Interviewer: What surface does this nanobody cover on the bacillithiol system redox-active protein YtxJ, from a Planctomycetota bacterium?
The target sequence is MPRSRAAAKLRGMTTRRITTKHEYEASFQAPLFLLFKHSPTCPISARAFREYEIFAAAHADVPTAWVHVIDERPLARDASARTGVEHQSPQALLLAHGKAVWNASHDAISRTSLAAACGAQRS
The starting nanobody is QVQLVESGGGLVQAGGSLRLSCAASGSIDNFFAMGWYRQAPGKQRELVAAIYGFGLIAYADSVKGRFTLSRDNAKNTVYLQMNSLKPEDTAVYYCNVITGGSYWGQGTQVTVSS

Structure prediction before any mutation:
């Protein structure tokens, strides 16, 4: 039943939180990885995160995870240092072999902009 | 603690196929990623294929369409079916599981001749 697979995706099971350095490093090893920086108590971040969750549920072929910018602050800061992209929260980084090939912050983060960025890298 | 047992490496001619297996013991119910890396002489270890915790599979560009990663959840085992092998696929292949920590197998040599 195709509906059961779609239902599993729609439960938000595709938006895993990164909590360890090993999970973080694994994100940088992928050919393509969407890293989201999130502050759950910030309304601007929460709105962007809802867009990110909708995108992730619809796109089965782009691995993704998010980092809590307060609780995992060293990882969030390392992402900026490693990629050269100034830290923002909320922020989405599209990583190709560990290098940021696209980023967006705040209102620029939408299911449409995320889909366009990921599609451009696959073409 | 997670122990990984790899099998299936060997010598094969270009165009041939091999199937790697990696059986995990211990708890991996909540793994972040599980799959295969490889390291050729003089090169850094690189991701070949991985299953992420929600079943999403990523492949290195160089192996896409030729290699297939699959998982048998009942046996805690991942398989890498490697078809249309090329000499540049020659490397030591390592199974890896990320579940809190990072756990590695001892590696299995794959050598593709001519």
């Amino acid at each position: 039943m195709p509906r059961s697979r779609a239902a599993a995706k729609l439960r938000g099971m595709t938006t895993r939180r990164i909590t360890t350095k090993h999970e973080y490093e694994a994100s940088f090893q992928a050919p393509l990885f969407l890293l989201f920086k999130h502050s759950p108590t910030c309304p601007i971040s929460a709105r962007a995160f809802r867009e990110y969750e909708i995108f992730a549920a619809a796109h089965a072929d782009v691995p993704t995870a998010w980092v809590h910018v307060i609780d995992e602050r060293p990882l969030a800061r390392d992402a900026s240092a490693r990629t050269g992209v100034e830290h923002q929260s909320p922020q989405a980084l599209l990583l190709a072999h560990g290098k940021a090939v696209w980023n967006a912050s705040h209102d620029a983060i939408s299911r449409t902009s995320l889909a366009a960025a990921c599609g451009a890298q696959r073409s | 603690q997670v122990q990984l047992v790899e099998s299936g490496g060997g010598l094969v001619q270009a165009g041939g196929s091999l199937r790697l297996s990696c059986a995990a013991s211990g708890s991996i119910d909540n793994f972040f990623a599980m799959g295969w890396y490889r390291q050729a002489p003089g090169k850094q270890r690189e991701l070949v294929a991985a299953i992420y915790g929600f079943g999403l599979i990523a492949y290195a560009d160089s192996v896409k369409g030729r290699f297939t990663l699959s998982r048998d959840n009942a046996k805690n085992t991942v398989y890498l079916q490697m078809n249309s092998l090329k000499p540049e696929d020659t490397a030591v292949y390592y199974c890896n599981v990320i579940t809190g920590g990072s756990y590695w197998g001892q590696g299995t040599q794959v050598t593709v001749s001519s």

Designer: It covers a helix around target H22, E23 and A26, the loop leading into it, a second loop around A60 and P63, and nearby strand residues. Numbering is sequential along each chain. Every structure and outcome here comes from prediction, with nothing measured at the bench.

Interviewer: The starting design is our reference, and any candidate that beats it takes its place. What does I98->V in CDR3 do?

Designer: It is predicted to bind more tightly. Both side chains rest against target H22 and E23, so the contacts don't explain the gain, though the smaller valine may fit the helix more easily. This becomes the reference.

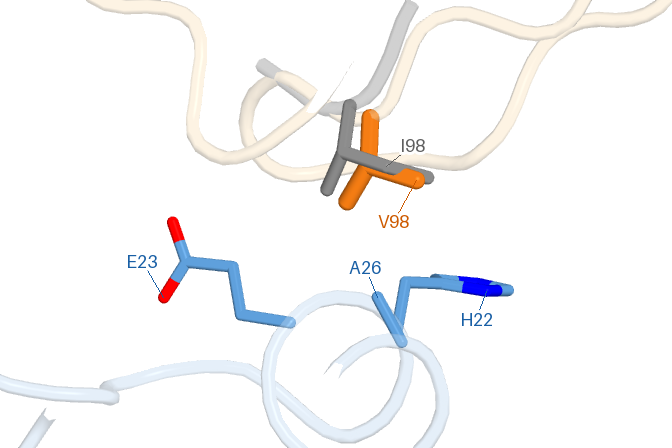
I98->V beside target H22, E23 and A26, with the old side chain gray, the new one orange and target residues blue. Throughout, dashed lines are the polar contacts of just the one model drawn; the description keeps to bonds found in a majority of the models.

Interviewer: And F32->R in CDR1?

Designer: It is much less likely to bind, by the model, which finds no reliable placement. The phenylalanine nestles among target R16, I18, E23, A26 and A65. A charged arginine probably suits that partly nonpolar pocket poorly.

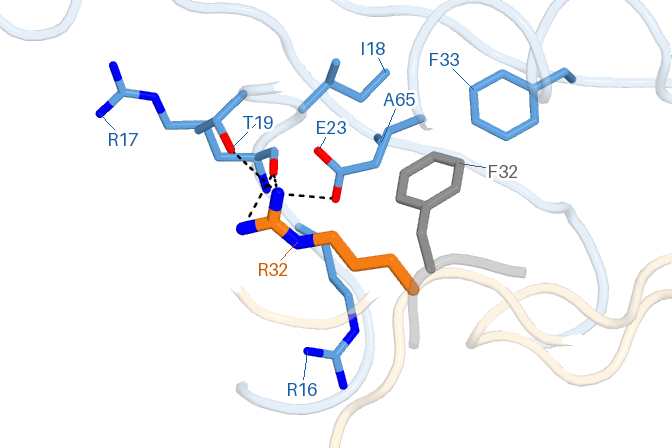
F32->R with target R16, I18, E23 and A65.

Interviewer: What about its neighbor, A33->F?

Designer: The calculation strongly disfavors it. Alanine only grazes target A26. The ring presses against it, but framework Y37 loses target Q29, suggesting that the bulk nudges the binder out of position.

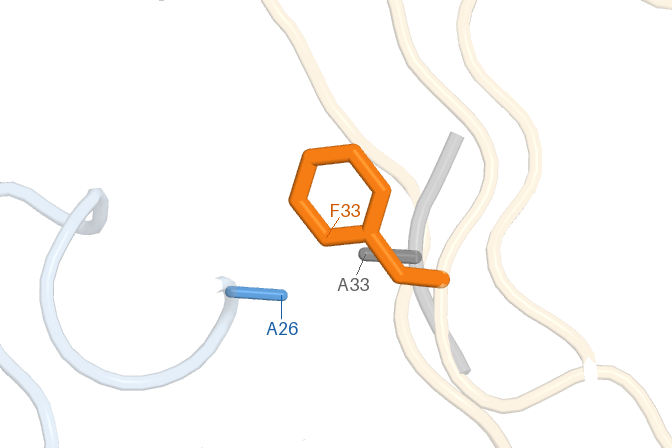
A33->F beside target A26.

Interviewer: How does G100->S in CDR3 fare?

Designer: Predicted binding is essentially unchanged. Either residue hydrogen-bonds to target T20 through its backbone, which needs no particular side chain. Binder F32 also reaches target F33, to no evident benefit. The reference keeps glycine.

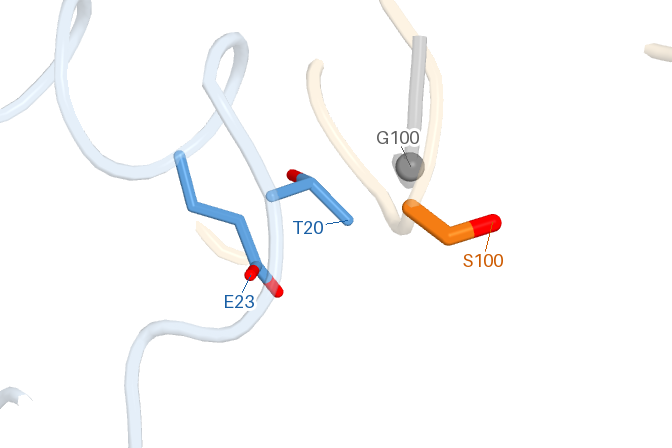
G100->S with target T20 and E23.

Interviewer: Suppose F32->A is paired with Y52->L in CDR2?

Designer: That is expected to be a far weaker binder, with an uncertain placement. The pair removes the ring from the pocket beside target I18 and the tyrosine from target A30, F33 and P63. Lost aromatic packing is a plausible cause, though the blame can't be divided.

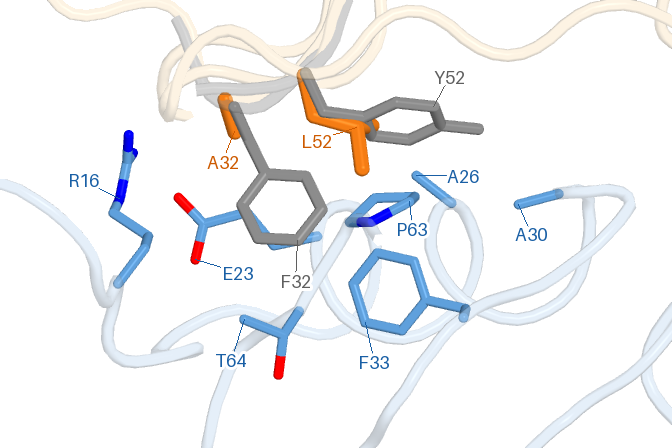
F32->A and Y52->L on the reference pose, with target R16, A26, F33 and P63.

Interviewer: What of F31->Y with F32->V?

Designer: These are predicted to diminish binding sharply, and no dependable complex emerges. In the reference, binder F31 bonds to target R16 through its backbone while F32 fills the pocket. Valine may be too small there, but the tyrosine could also matter.

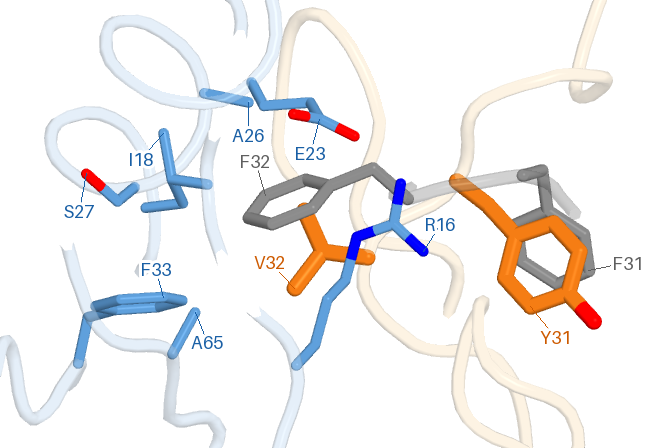
F31->Y and F32->V with target R16, I18, E23 and A26.

Interviewer: And F31->Y with S102->K in CDR3?

Designer: The calculation heavily disfavors this pair. The tyrosine keeps the backbone bond to target R16, and lysine lies against target H22 as serine does. Binder Y37 loses target Q29, hinting at a shift, but the contacts leave the size of the drop unexplained.

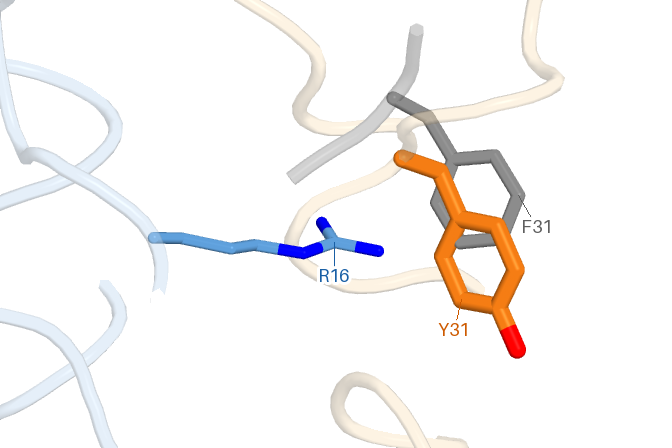
F31->Y beside target R16.

Interviewer: What happens with Y52->K, G100->N and G101->A?

Designer: The candidate is far less likely to bind, by the model, and has no trustworthy pose. Lysine puts a charge where tyrosine meets nonpolar target A30, F33 and P63. That may be costly, although replacing the glycines by target T20 and H22 could also strain CDR3.

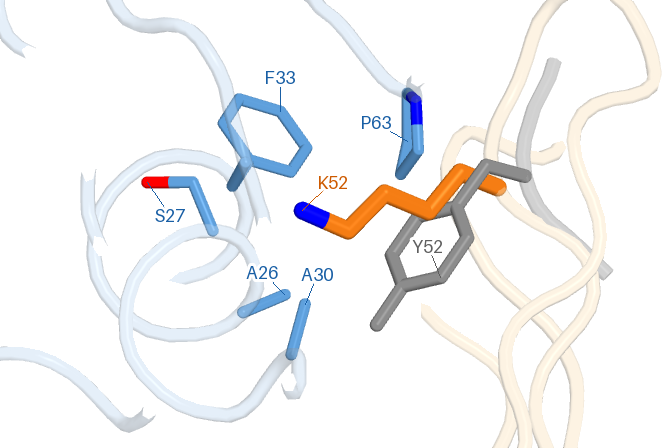
Y52->K on the reference pose, with target A30, F33 and P63.

Interviewer: How about F54->G and L56->Q, both in CDR2?

Designer: Together they are predicted to boost binding. Glycine gives up the ring's packing on target M13 and T14. Glutamine lies along target A60 and P63 as leucine does, trades D61 for V62, and adds a hydrogen bond to the backbone of target T14. That exposed backbone may prefer a polar partner to a bulky ring. Both edits enter the reference.

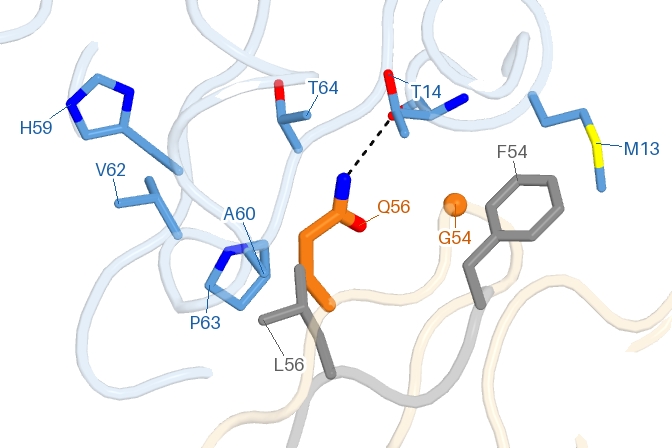
F54->G and L56->Q with target M13, T14, A60, V62 and P63.

Interviewer: What about F32->W, G100->K and S102->G?

Designer: This is expected to be a much weaker binder, and the model cannot settle on a pose. Tryptophan may overfill the pocket by target I18. Lysine could also disturb the binder's backbone bonds to target T20 and E23, and glycine removes the side chain resting on H22.

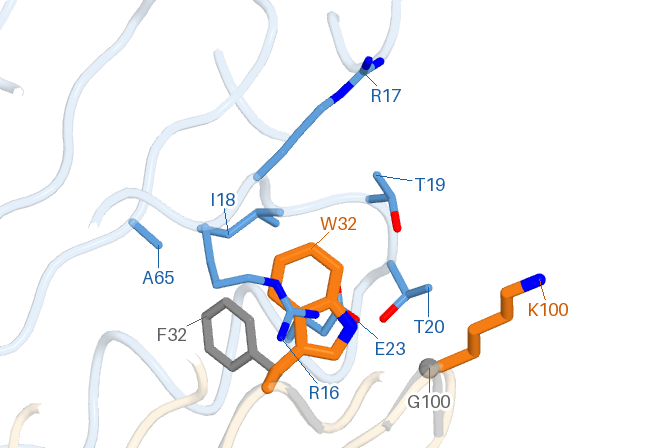
F32->W and G100->K on the reference pose, with target R16, I18, T20 and E23.

Interviewer: And G53->A, V98->D and S102->E?

Designer: They are predicted to bind far more weakly, with the placement in doubt. Binder V98 lies against target H22 and E23, and S102 against H22, so two new acids might be repelled by E23. Alanine also adds bulk where glycine skims target M13 and R16.

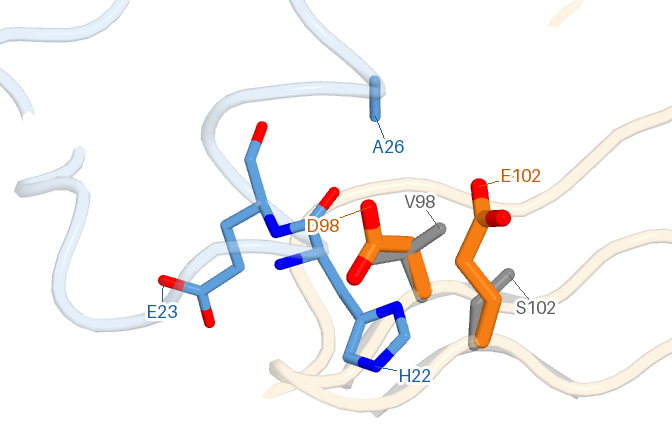
V98->D and S102->E on the reference pose, with target H22, E23 and A26.

Interviewer: What do I57->F and Y59->R in CDR2 do alongside G100->S?

Designer: The calculation favors them. Phenylalanine keeps isoleucine's backbone bond to target A60 and adds packing on A60 and D61. Arginine, like tyrosine, only brushes target P31. Serine loses glycine's bonds to target T20 and E23, while binder G54 gains a backbone bond with target T14. A closer CDR2 fit may be the reason, but no edit can be credited alone. All three join the reference.

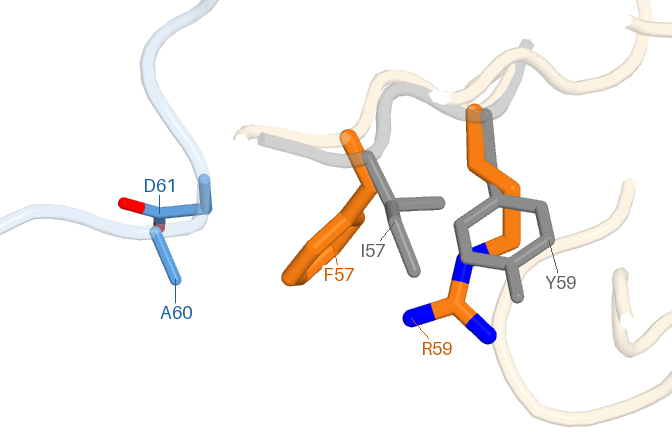
I57->F and Y59->R with target A60 and D61.

Interviewer: What does G55->R do in that loop?

Designer: It is predicted to diminish binding greatly. Glycine hardly meets target M13 and A60, whereas arginine packs on T14 and bonds to its backbone. Binder G53 gains a bond to target R16, but binder N30 and F31 lose theirs, and framework L47 leaves target A30. The new contacts seem to come at the expense of better ones.

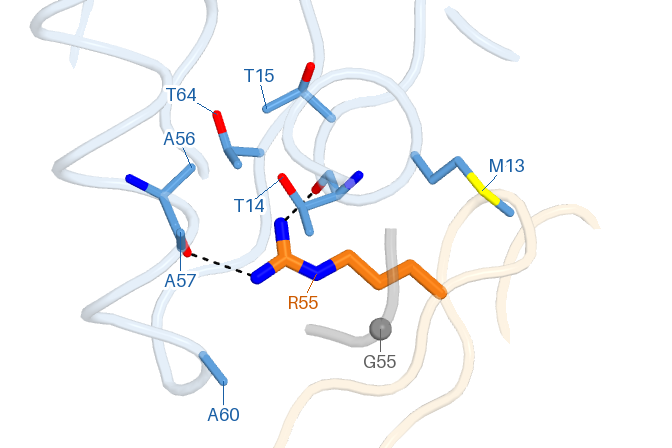
G55->R with target M13, T14, T15 and A60.

Interviewer: And G54->K with G101->D?

Designer: That is expected to be a weaker binder. Lysine stretches along target M13 to R16 but loses glycine's backbone bond with T14. Aspartate turns a glancing contact with target H22 into a hydrogen bond. The lost bond, or positive charge near target R16, may outweigh that gain.

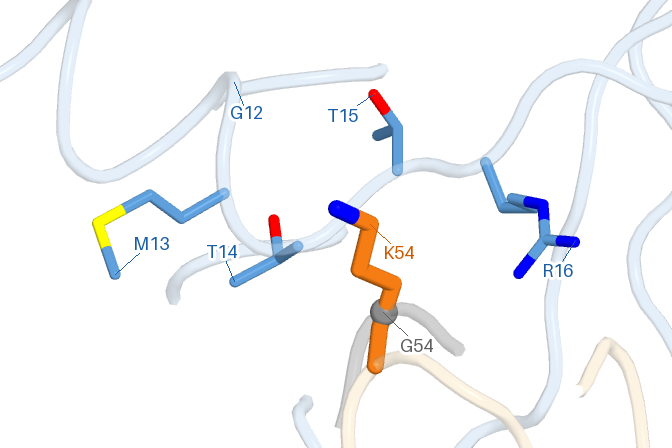
G54->K with target M13, T14, T15 and R16.

Interviewer: How do Y52->H and F57->L fare?

Designer: They are much less likely to bind, by the model, which offers no convincing arrangement. Histidine is smaller and more polar than the tyrosine on target F33 and P63, and leucine lacks the flat ring lying on target A60 and D61. Either could loosen CDR2.

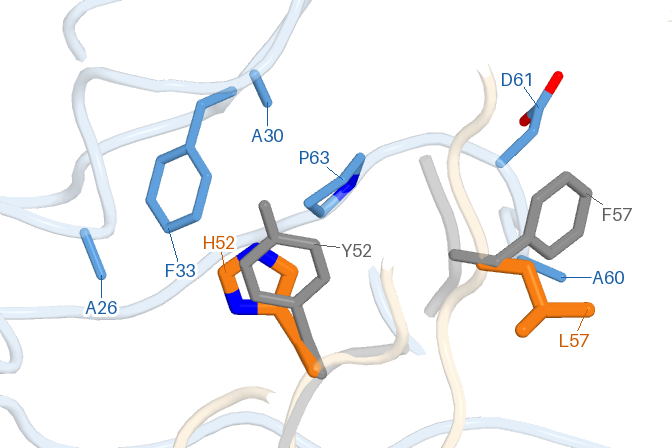
Y52->H and F57->L on the reference pose, with target F33, A60, D61 and P63.

Interviewer: What if G54->F restores the original residue?

Designer: It is predicted to bind more weakly. The ring covers target M13 to R16, but binder positions 54 and 56 both lose their bonds to the backbone of target T14. This single edit suggests that glycine helps by letting the loops approach closely.

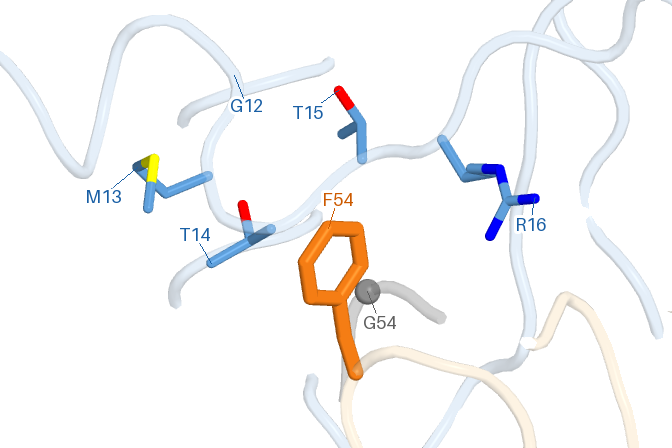
G54->F with target M13, T14, T15 and R16.

Interviewer: What about G55->P with F57->G?

Designer: The pair is strongly disfavored by the calculation. Proline only skims target M13, and position 57 loses its packing and its bond to target A60. Both bonds to target T14 vanish, as does binder Q56's contact with V62. Binder Y52 and A58 gain some packing, but the loop is probably reshaped for the worse.

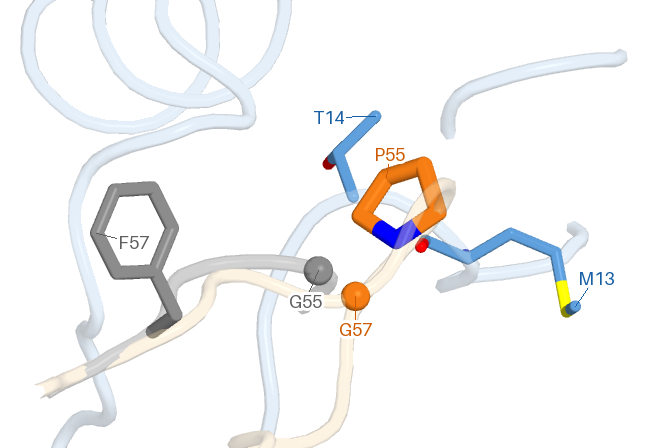
G55->P and F57->G with target M13 and T14, the old binder laid onto the new pose.

Interviewer: And Q56->V?

Designer: It is expected to be a weaker binder. Valine still lies on the loop around target P63 but cannot make glutamine's bond to T14. Binder G54 and F57 lose their backbone bonds too, and L47 leaves target A30. New bonds from binder Y52 to target A26 and binder S100 to target T20 apparently don't compensate.

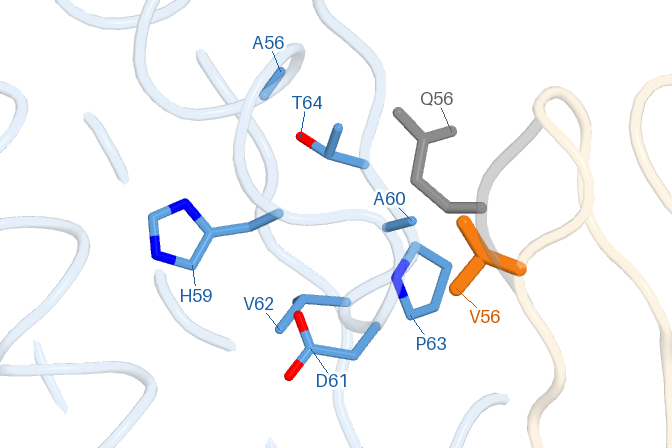
Q56->V with target A60, D61, V62 and P63.

Interviewer: What does F31->D do?

Designer: It is predicted to bind far more weakly, and its position on the target is unclear. Binder F31 bonds to target R16 through its backbone, so that contact doesn't explain the drop. The ring may support the shape of CDR1.

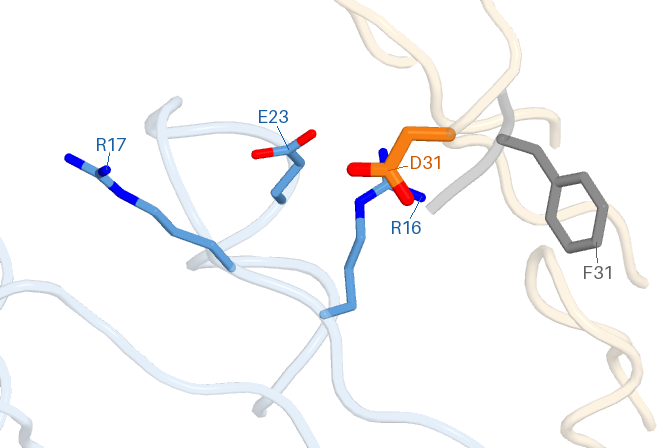
F31->D on the reference pose, with target R16, R17 and E23.

Interviewer: Which design comes out best overall?

Designer: The one carrying F54->G, L56->Q, I57->F, Y59->R, I98->V and G100->S. It is predicted to bind much more tightly than the start, with a confidently modelled interface, although binder K64 sits near the like-charged target R122.
Its sequence is QVQLVESGGGLVQAGGSLRLSCAASGSIDNFFAMGWYRQAPGKQRELVAAIYGGGQFARADSVKGRFTLSRDNAKNTVYLQMNSLKPEDTAVYYCNVVTSGSYWGQGTQVTVSS

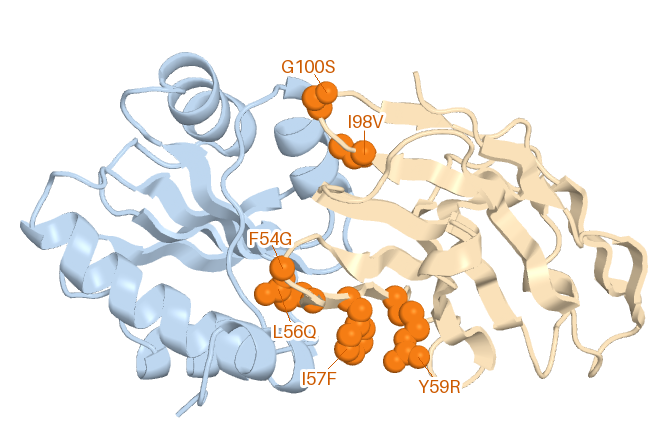
The final complex, with the target pale blue, the binder pale orange and side chains that differ from the start as orange spheres.

Interviewer: What does this target want from a binder?

Designer: The predictions favor phenylalanine at binder position 32, in the pocket by target I18, with the backbones of N30 and F31 holding target R16. In CDR2 they favor glycines at 54 and 55 and glutamine at 56, letting the loop bond to the backbone of target T14. Aromatic Y52 on target F33 and P63, and F57 on target A60 and D61, also appear useful, though their edits always come with others. Against the target helix, compact V98 is favored, supported by binder S102, Y37 and L47.

They disfavor charge at binder 31 or 32, bulk at 33, 54 or 55, and possibly acids near target E23. Added contacts tend not to pay when the backbone bonds to target T14 or R16 are lost.